# Side-chain swaps in an antibody Fv against a Bacteroidales carboxypeptidase-like regulatory domain-containing protein

Target sequence: MKKCLLLLGAVIFLLSGCGTYNYDIFASVSGVITDAADGTPLENVSVTIIPGANSILTGADGKFNFSDLEEGQYTVSVQKSGYQSNRKTITAVSGETVNADITMAIIPTN

Starting Fv: VH: QVQLVESGGGSVQPGRSLRLSCEASGFTFSNTGMHWVRQPPGKGLEWVSSINGANGLTAYADSVKGRFTISRDNARNSLYLQMNSLRLEDTAFYYCAKEPDLRGRYPSPYPYWGQGTLVTVSS VL: QSVLTQPPSASGTPGQRVTISCSGSSSDVDPSSVYWYQQLPGTAPKLLIYRNKKRASGVPDRFSGSRSGTSASLAISGLRSEDEADYYCAAYDLSGSIRLVFGTGTKVTVL

A model of the two together, with the target as the first chain:
């Protein structure tokens, strides 16, 4: 739904500052989390979107999706036991799905 | 309406333990990240611990690591802080806080805090 | 661990503009959002600004936030006596496990 103050009634009257937000159209962020060494999807990765930080866990396909987001800048942060954490900063745009594919490397041993 | 109610504060001697509780309502607790934040009287805010909503992954400030344990009971909408080996410097108001949720038709765009519960550690 | 540094104090007379800086010590401080809190004596902190520059519900437009790189700023225009309080920035530190970091705090005095 667009909000616009360009016209009032049958008479043309210019209104400045018209915004065109459709608040029923949200942004989405999605991606796949993969092992940096072999490219395989990683299961049980805690994926957190910041700000507004709810978290989800990846399944066997390594995929995640955050829908119904307000547009703007976000950081996707990923954590899994035995792996180095990682992150990616993106700008979510209303009506679009922005990709945030992230790789994770195993924590080196001795 | 989001509500966070802390309890379990009190006065204890150094070396003793306390368990703080935070009862939550008005949001989906089980998938929401939670924090403990403290403030010594007359001093600044200090983050203590966090627990996420996905797999219960935790984080701790260096000053409390090894002594404090954050946990949650999603069935009871409750957050806990087990504080062992308490020290004089742990004296503070302890606040429970929830993460913002910027998703959906009715977003909760910023964090909410409880009223705090006072922990006093003194000889 | 990252540190968010604020000046310990700031002051102005009624009607003036006061700005408070919040500087991160590393690039690991999340650039996507900074929060600003006002704390009146004897009360819990009250959120003023989230997502760097958005005002929380009920916050007057004389409070504004901005972000440039690892540095953020809160501005109070048209300073009033009721603005005398402690002000804290907060952000996420992403250098490992996600951690919340508070600024060192700024006491604003209205002269």
């Amino acid at each position: 739904m667009k909000k616009c103050l360009l016209l009032l009634g049958a008479v043309i009257f210019l209104l400045s500052g018209c915004g065109t937000y459709n608040y029923d159209i949200f942004a989405s962020v999605s991606g796949v989390i993969t092992d940096a060494a072999d490219g395989t999807p990683l299961e049980n990765v805690s994926v957190t979107i910041i700000p507004g930080a709810n978290s989800i866990l990846t399944g066997a396909d390594g995929k995640f999706n955050f829908s119904d987001l307000e547009e703007g800048q976000y950081t996707v942060s990923v954590q899994k036991s035995g792996y180095q954490s990682n992150r990616k900063t993106i700008t979510a745009v209303s009506g679009e799905t922005v990709n945030a594919d992230i790789t994770m490397a195993i924590i080196p041993t001795n | 309406q989001v509500q966070l109610v802390e309890s379990g504060g009190g006065s204890v001697q150094p070396g003793r333990s306390l368990r703080l509780s935070c009862e939550a309502s008005g949001f989906t607790f089980s998938n929401t990240g939670m924090h403990w934040v403290r403030q010594p009287p007359g001093k600044g805010l200090e983050w203590v611990s966090s627990i996420n909503g996905a797999n219960g992954l935790t984080a701790y400030a260096d000053s409390v690591k090894g002594r404090f344990t954050i946990s949650r009971d999603n069935a009871r909408n409750s957050l806990y802080l087990q504080m062992n080996s308490l020290r004089l410097e742990d004296t503070a108001f302890y606040y429970c806080a929830k993460e913002p949720d910027l998703r959906g038709r009715y977003p909760s765009p910023y964090p909410y805090w409880g009223q705090g519960t006072l922990v006093t550690v003194s000889s | 661990q990252s540190v968010l540094t604020q000046p310990p104090s700031a002051s102005g007379t009624p009607g003036q503009r006061v700005t408070i800086s919040c500087s991160g010590s590393s690039s690991d401080v999340d650039p996507s959002s900074v929060y600003w809190y006002q704390q009146l004596p004897g009360t819990a902190p009250k959120l003023l600004i989230y997502r760097n520059k958005k005002r929380a519900s009920g916050v007057p437009d004389r409070f504004s936030g901005s972000r440039s790189g690892t540095s953020a700023s809160l501005a109070i225009s048209g300073l009033r006596s009721e603005d005398e309080a402690d002000y804290y920035c907060a952000a996420y530190d992403l250098s490992g496990s996600i951690r919340l970091v508070f600024g060192t705090g700024t006491k604003v005095t209205v002269l």

The target was a Bacteroidales carboxypeptidase-like regulatory domain-containing protein, or possibly one domain of it. Every structure and binding effect here was computed, and none was measured. Numbering runs sequentially along each chain. H: and L: mark the antibody's heavy and light chains, and unprefixed residues belong to the target.

The site surrounded the P51–G52 loop. CDR-H3 lay against it and made backbone hydrogen bonds to D68 and E70 in a neighboring loop, while CDR-H2 sat near S46 and S55. The light chain covered I50, P51 and the Q73–T75 strand, with salt bridges from L:D28 to R87 and from L:K54 to E70. This Fv was the first working design.

## Candidate 1: H:R103S/L:A56P

H:R103 in CDR-H3 rested on N54 and L69, while L:A56 in CDR-L2 had no lasting target contact. If both swaps went ahead, the prediction was that the working design would be roughly matched as a binder. The serine only grazed S67 and D68, and the proline stayed off the target, suggesting that the long arginine was dispensable here. Neither swap was kept.

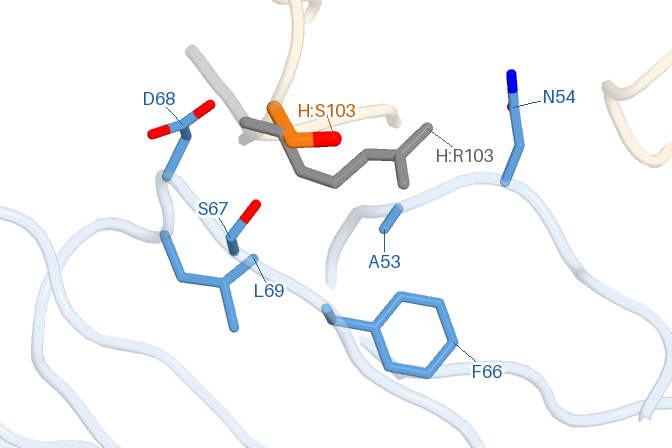
H:R103S near N54 and S67–L69, with the old side chain gray, the new one orange and target residues blue. Here and below, any dashes link polar atoms that lie close in one sampled model; the description keeps to bonds found in a majority of the models.

## Candidate 2: H:L102F/L:R51I

H:L102 in CDR-H3 touched P51, G52 and Y74 and paired its backbone with that of E70. L:R51 in CDR-L2 lay against P51 and Y74 and hydrogen-bonded to the E71 backbone. With these swaps in place, the target was predicted to be engaged less well, so the working design stood. The phenylalanine retained only P51 and G52, and the isoleucine only P51. Losing Y74 and the hydrogen bonds probably hurt, though neither swap could be blamed separately.

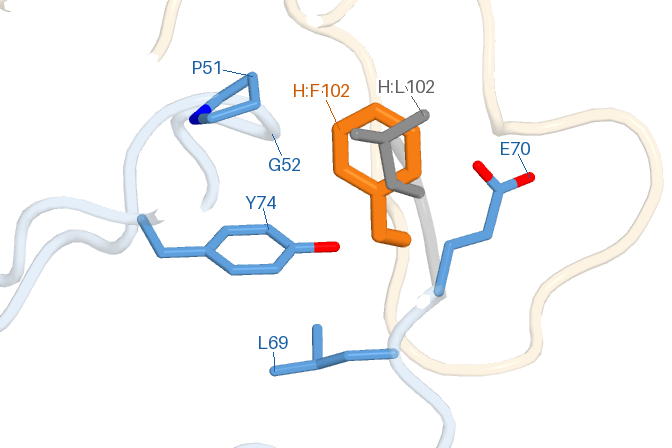
H:L102F beside P51, G52, E70 and Y74.

## Candidate 3: H:D101L/H:R103Q/L:S27N

In CDR-H3, H:D101 hydrogen-bonded to N54 and H:R103 touched N54 and L69. L:S27 in CDR-L1 brushed R87. When the swaps were introduced, the modelled complex was about as tight as before, and they were set aside. The leucine met A53, the glutamine lay along S67–L69 and bonded to the S67 backbone, and the asparagine found no regular partner. Gains may simply have balanced losses.

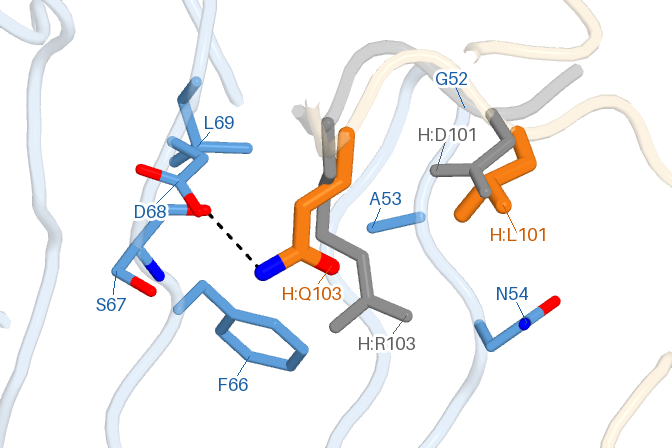
H:D101L and H:R103Q with G52–N54 and F66–L69.

## Candidate 4: L:P31R/L:S33Y

In CDR-L1, L:P31 skimmed Q73, T75 and T89, and L:S33 sat against P51. The predicted effect on binding was strongly unfavorable, and the pair was dropped. The Fv could not be placed reliably on the target, so there were no contacts to interpret. Losing a loop-stiffening proline or crowding P51 with a ring might have been responsible.

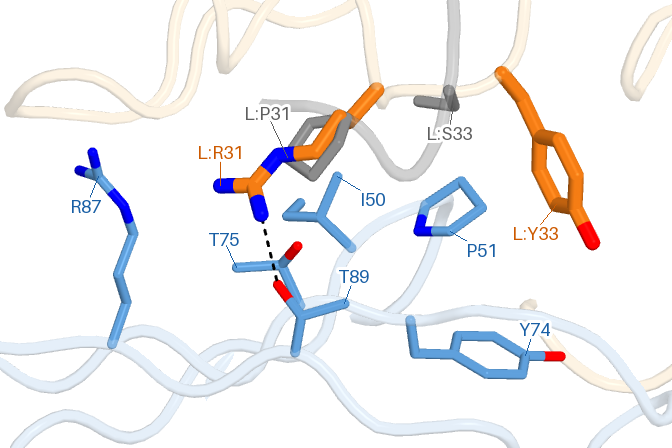
L:P31R and L:S33Y with P51, Y74, T75 and T89.

## Candidate 5: H:T32I

H:T32 in CDR-H1 made only glancing contact with N54. If isoleucine took its place, the working design was expected to be outperformed as a binder, so the swap was carried forward. The isoleucine itself had no persistent target contact. Elsewhere, H:N55 gained a hydrogen bond to S46 and L:Y92 reached P51, while H:A54 and H:L102 gave up some packing. The benefit was presumably indirect, and the contacts did not clearly explain it.

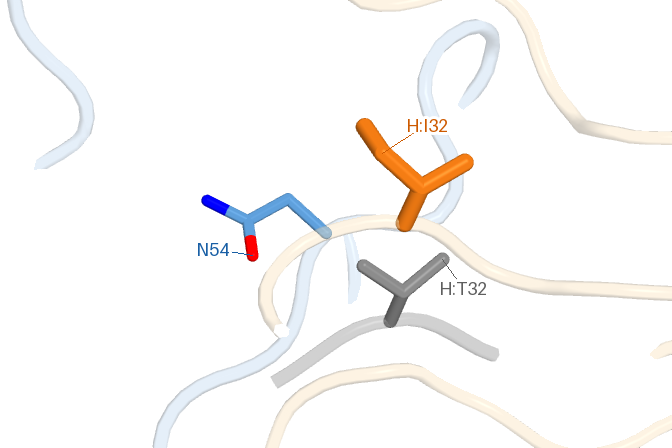
H:T32I near N54.

## Candidate 6: L:S32N/L:S95R

L:S32 in CDR-L1 rested on Q73, and L:S95 in CDR-L3 just reached S85. With both replaced, predicted binding was far poorer than for the working design, and the serines stayed. The asparagine still touched Q73, the arginine settled on no target residue, and L:Y92 lost P51. These modest changes did not account for so large a drop.

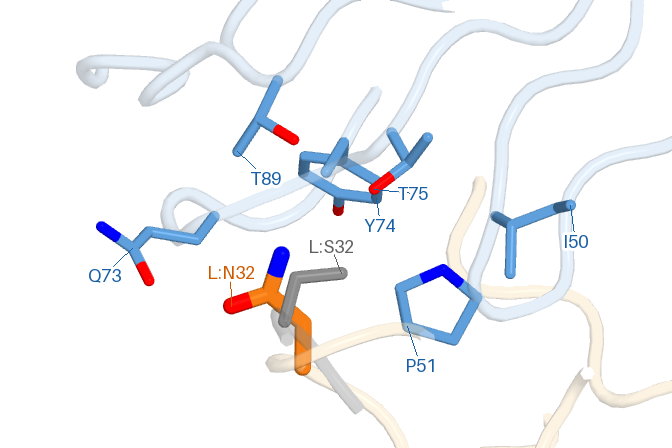
L:S32N beside I50, P51 and Q73–T75.

## Candidate 7: H:E99D

H:E99, at the base of CDR-H3, lay against G52. When aspartate was introduced, the computed complex was much weaker, so glutamate was retained. The shorter side chain hardly reached A53, and the Fv shifted. H:R105 picked up F26, but H:L102 lost P51, Y74 and its backbone bond to E70. Since the charge was unchanged, glutamate's extra methylene probably mattered for seating the loop.

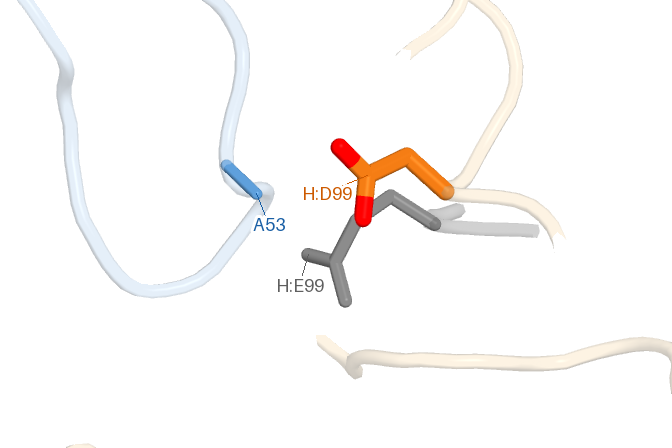
H:E99D near A53, with the old binder laid onto the new pose.

## Candidate 8: H:G53Q/L:A56P

H:G53 in CDR-H2 only brushed A53, and L:A56 had no regular target partner. For binding, the pair was predicted to be favorable, and it entered the working design. The glutamine lay on N54 and hydrogen-bonded to the S55 backbone, while the proline remained off the target. CDR-H1 gained contacts with G52 and N54, although hydrogen bonds to S46 and T75 disappeared elsewhere. An amide suits an exposed strand backbone, which offered a plausible explanation, but the glutamine was never tested alone.

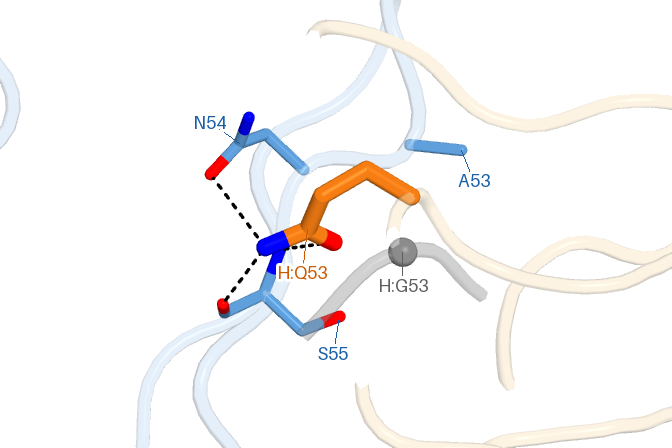
H:G53Q alongside A53, N54 and S55.

## Candidate 9: H:L57I/L:D28N

H:L57 in CDR-H2 lightly touched S46, T48 and S55, while L:D28 in CDR-L1 formed the salt bridge with R87. If these swaps went ahead, the working design was predicted to remain the better binder, so it was left alone. The isoleucine settled against S46, the asparagine let go of R87, and L:S32 lost Q73. A neutral amide cannot replace an ion pair, which likely contributed, though the isoleucine may also have cost something.

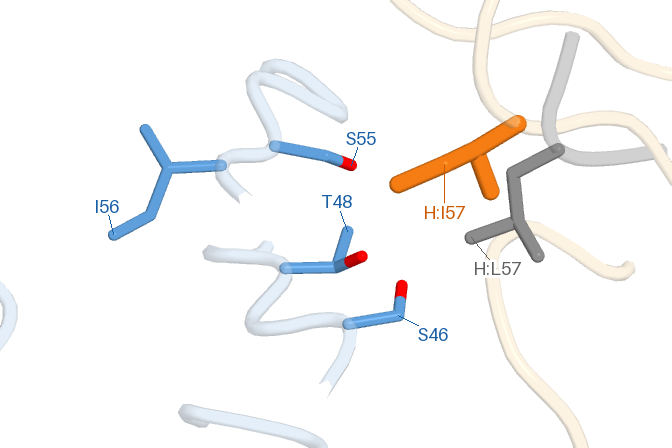
H:L57I among S46, T48, S55 and I56.

## Candidate 10: H:N55G/H:L102Y/H:G104P

H:N55 in CDR-H2 no longer had a stable target contact. In CDR-H3, H:L102 touched P51, E70 and Y74 and bonded to the E70 backbone, while H:G104 bonded to the D68 backbone. With all three swaps in place, the target was predicted to be engaged better, and this became the working design.

The tyrosine covered P51 and G52 and kept the E70 bond. The proline, which has no amide hydrogen to donate, traded the D68 bond for packing against F26, L69 and E70, and neighboring H:R105 gained a salt bridge to D68. The new glycine stayed clear of the target, and CDR-H1 lost contacts. Proline may have stiffened CDR-H3 in a useful shape, but the credit belonged to the set.

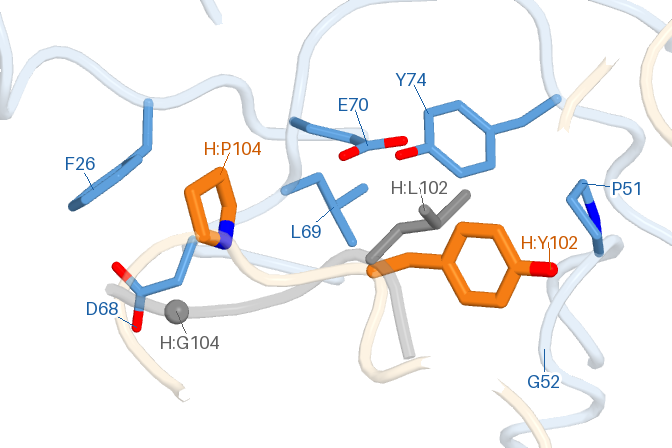
H:L102Y and H:G104P with F26, P51, G52 and D68–E70.

## Candidate 11: H:L57I/L:Y35W

H:L57 now rested on T48, and L:Y35 in CDR-L1 grazed P51 and G52. When the pair was introduced, the predicted complex was weaker, and neither swap was adopted. The isoleucine moved to S55 and I56, the tryptophan made no sustained target contact, and L:S32 lost Q73. Either the β-branched side chain or the larger ring could have disturbed the fit.

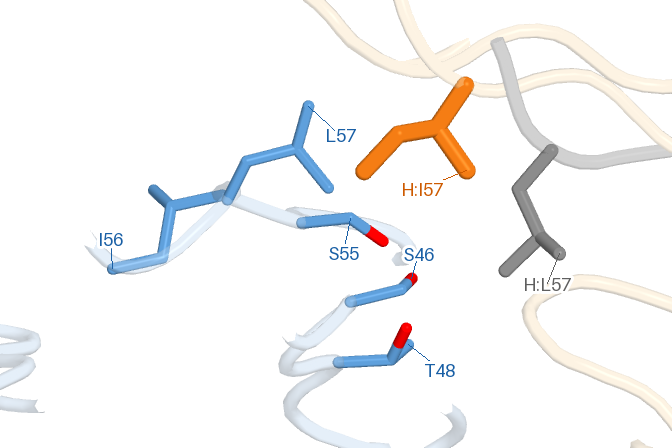
H:L57I near the target's S46, T48, S55 and I56.

## Candidate 12: H:L57I/L:S33P/L:Y35W

Here the same swaps of H:L57, on T48, and L:Y35, near P51 and G52, were joined by one at L:S33, which touched P51. The computed effect on binding was very unfavorable, and the working design stood. The isoleucine met S46, the tryptophan skimmed P51, and the proline contacted Q73 instead of P51. The L:D28 salt bridge to R87 was lost. Comparison with candidate 11 suggested that proline added to the damage, perhaps by reshaping CDR-L1.

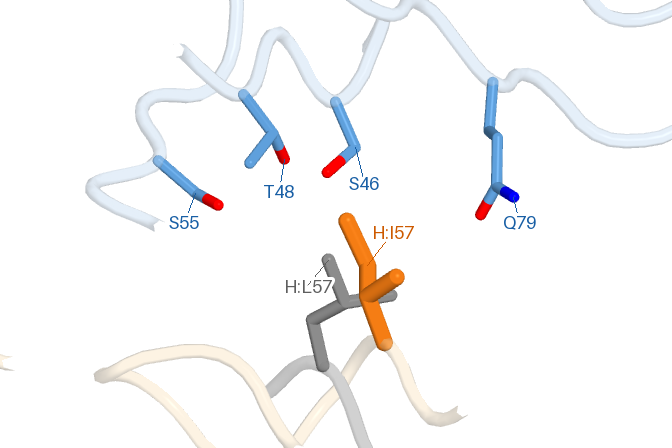
H:L57I with S46, T48, S55 and Q79.

## Candidate 13: H:A54G/H:R103S

H:A54 in CDR-H2 had no consistent target contact by now, and H:R103 lay against D68. If both were trimmed, the working design was expected to stay the better binder, so they were left intact. The glycine remained out of contact, and the serine hydrogen-bonded to the D68 backbone, which did not explain the decline. Since H:R103S had been tolerated in candidate 1, either the altered CDR-H3 or the flexibility of consecutive glycines in CDR-H2 may have mattered.

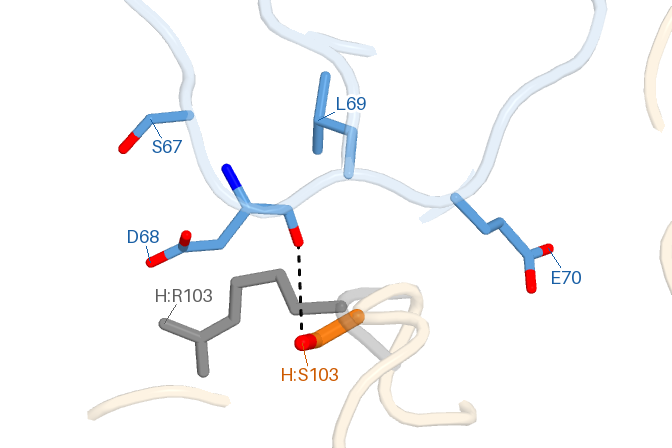
H:R103S beside S67–E70.

## Candidate 14: H:P104R/L:S33F/L:Y50F

H:P104 nestled against F26, L69 and E70, L:S33 touched P51, and the framework residue L:Y50 brushed E70. With these swaps in place, modelled binding was far worse, and all were discarded. The Fv shifted, leaving the arginine scarcely reaching D68 and L:F50 off the target. L:F33 contacted P51, E70 and Y74, while H:Y102 lost P51 and its E70 bond, and H:R105 lost its salt bridge. The ring at L:F33 may have competed with a CDR-H3 already loosened by losing its proline.

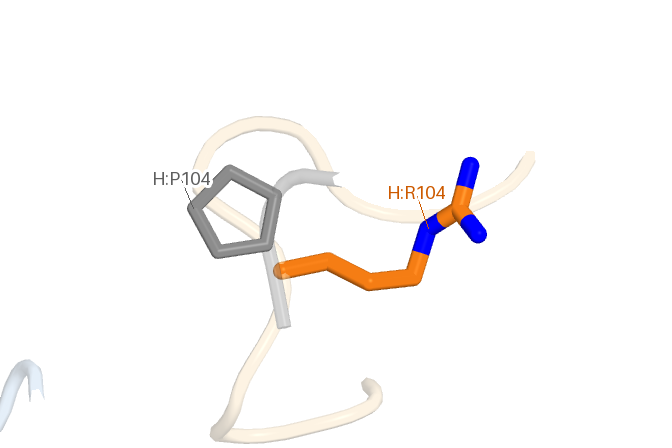
H:P104R with the old binder laid onto the new pose and no target residue close enough to draw.

## The resulting design and what the target wants

The best design was candidate 10, carrying H:T32I/H:G53Q/H:N55G/H:L102Y/H:G104P/L:A56P. It was predicted to bind far better than the starting Fv, and its interface was modelled with confidence.

Final Fv: VH: QVQLVESGGGSVQPGRSLRLSCEASGFTFSNIGMHWVRQPPGKGLEWVSSINQAGGLTAYADSVKGRFTISRDNARNSLYLQMNSLRLEDTAFYYCAKEPDYRPRYPSPYPYWGQGTLVTVSS VL: QSVLTQPPSASGTPGQRVTISCSGSSSDVDPSSVYWYQQLPGTAPKLLIYRNKKRPSGVPDRFSGSRSGTSASLAISGLRSEDEADYYCAAYDLSGSIRLVFGTGTKVTVL

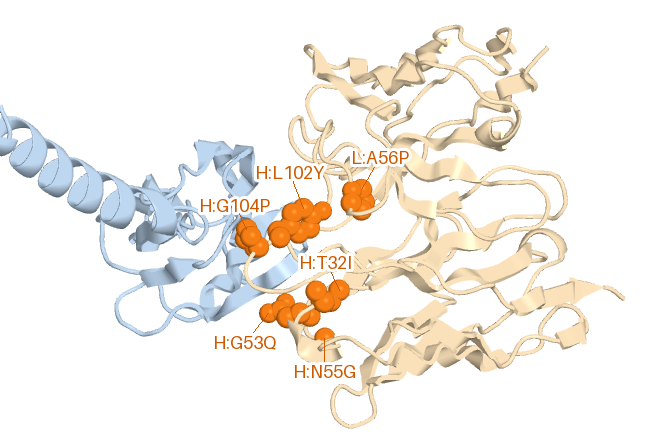
The whole final complex, with the target pale blue, the binder pale orange and side chains that differ from the start as orange spheres.

The predictions favored a binder that enclosed P51 and G52 while holding the D68–E70 loop. In CDR-H3, that meant the reach of glutamate at H:E99, a leucine or tyrosine at H:102 with its backbone bonded to E70, the compact ring of H:P104 against F26 and L69, and the positive charge of H:R105 beside D68. They also favored isoleucine at H:32 and, as part of a pair, the amide of H:Q53 at the S55 backbone.

On the light chain, the favored design kept acidic L:D28 opposite R87, basic L:R51 by E70 and Y74, small serines at L:32 and L:33, and the hydrophobic surfaces of L:Y92 and L:L94 over I50.

The clearest thing to avoid was shortening H:E99. Candidates that enlarged the CDR-L1 serines, removed the charge of L:D28 or L:R51, or carried H:L57I were also predicted to bind worse, although those warnings all came from combined swaps.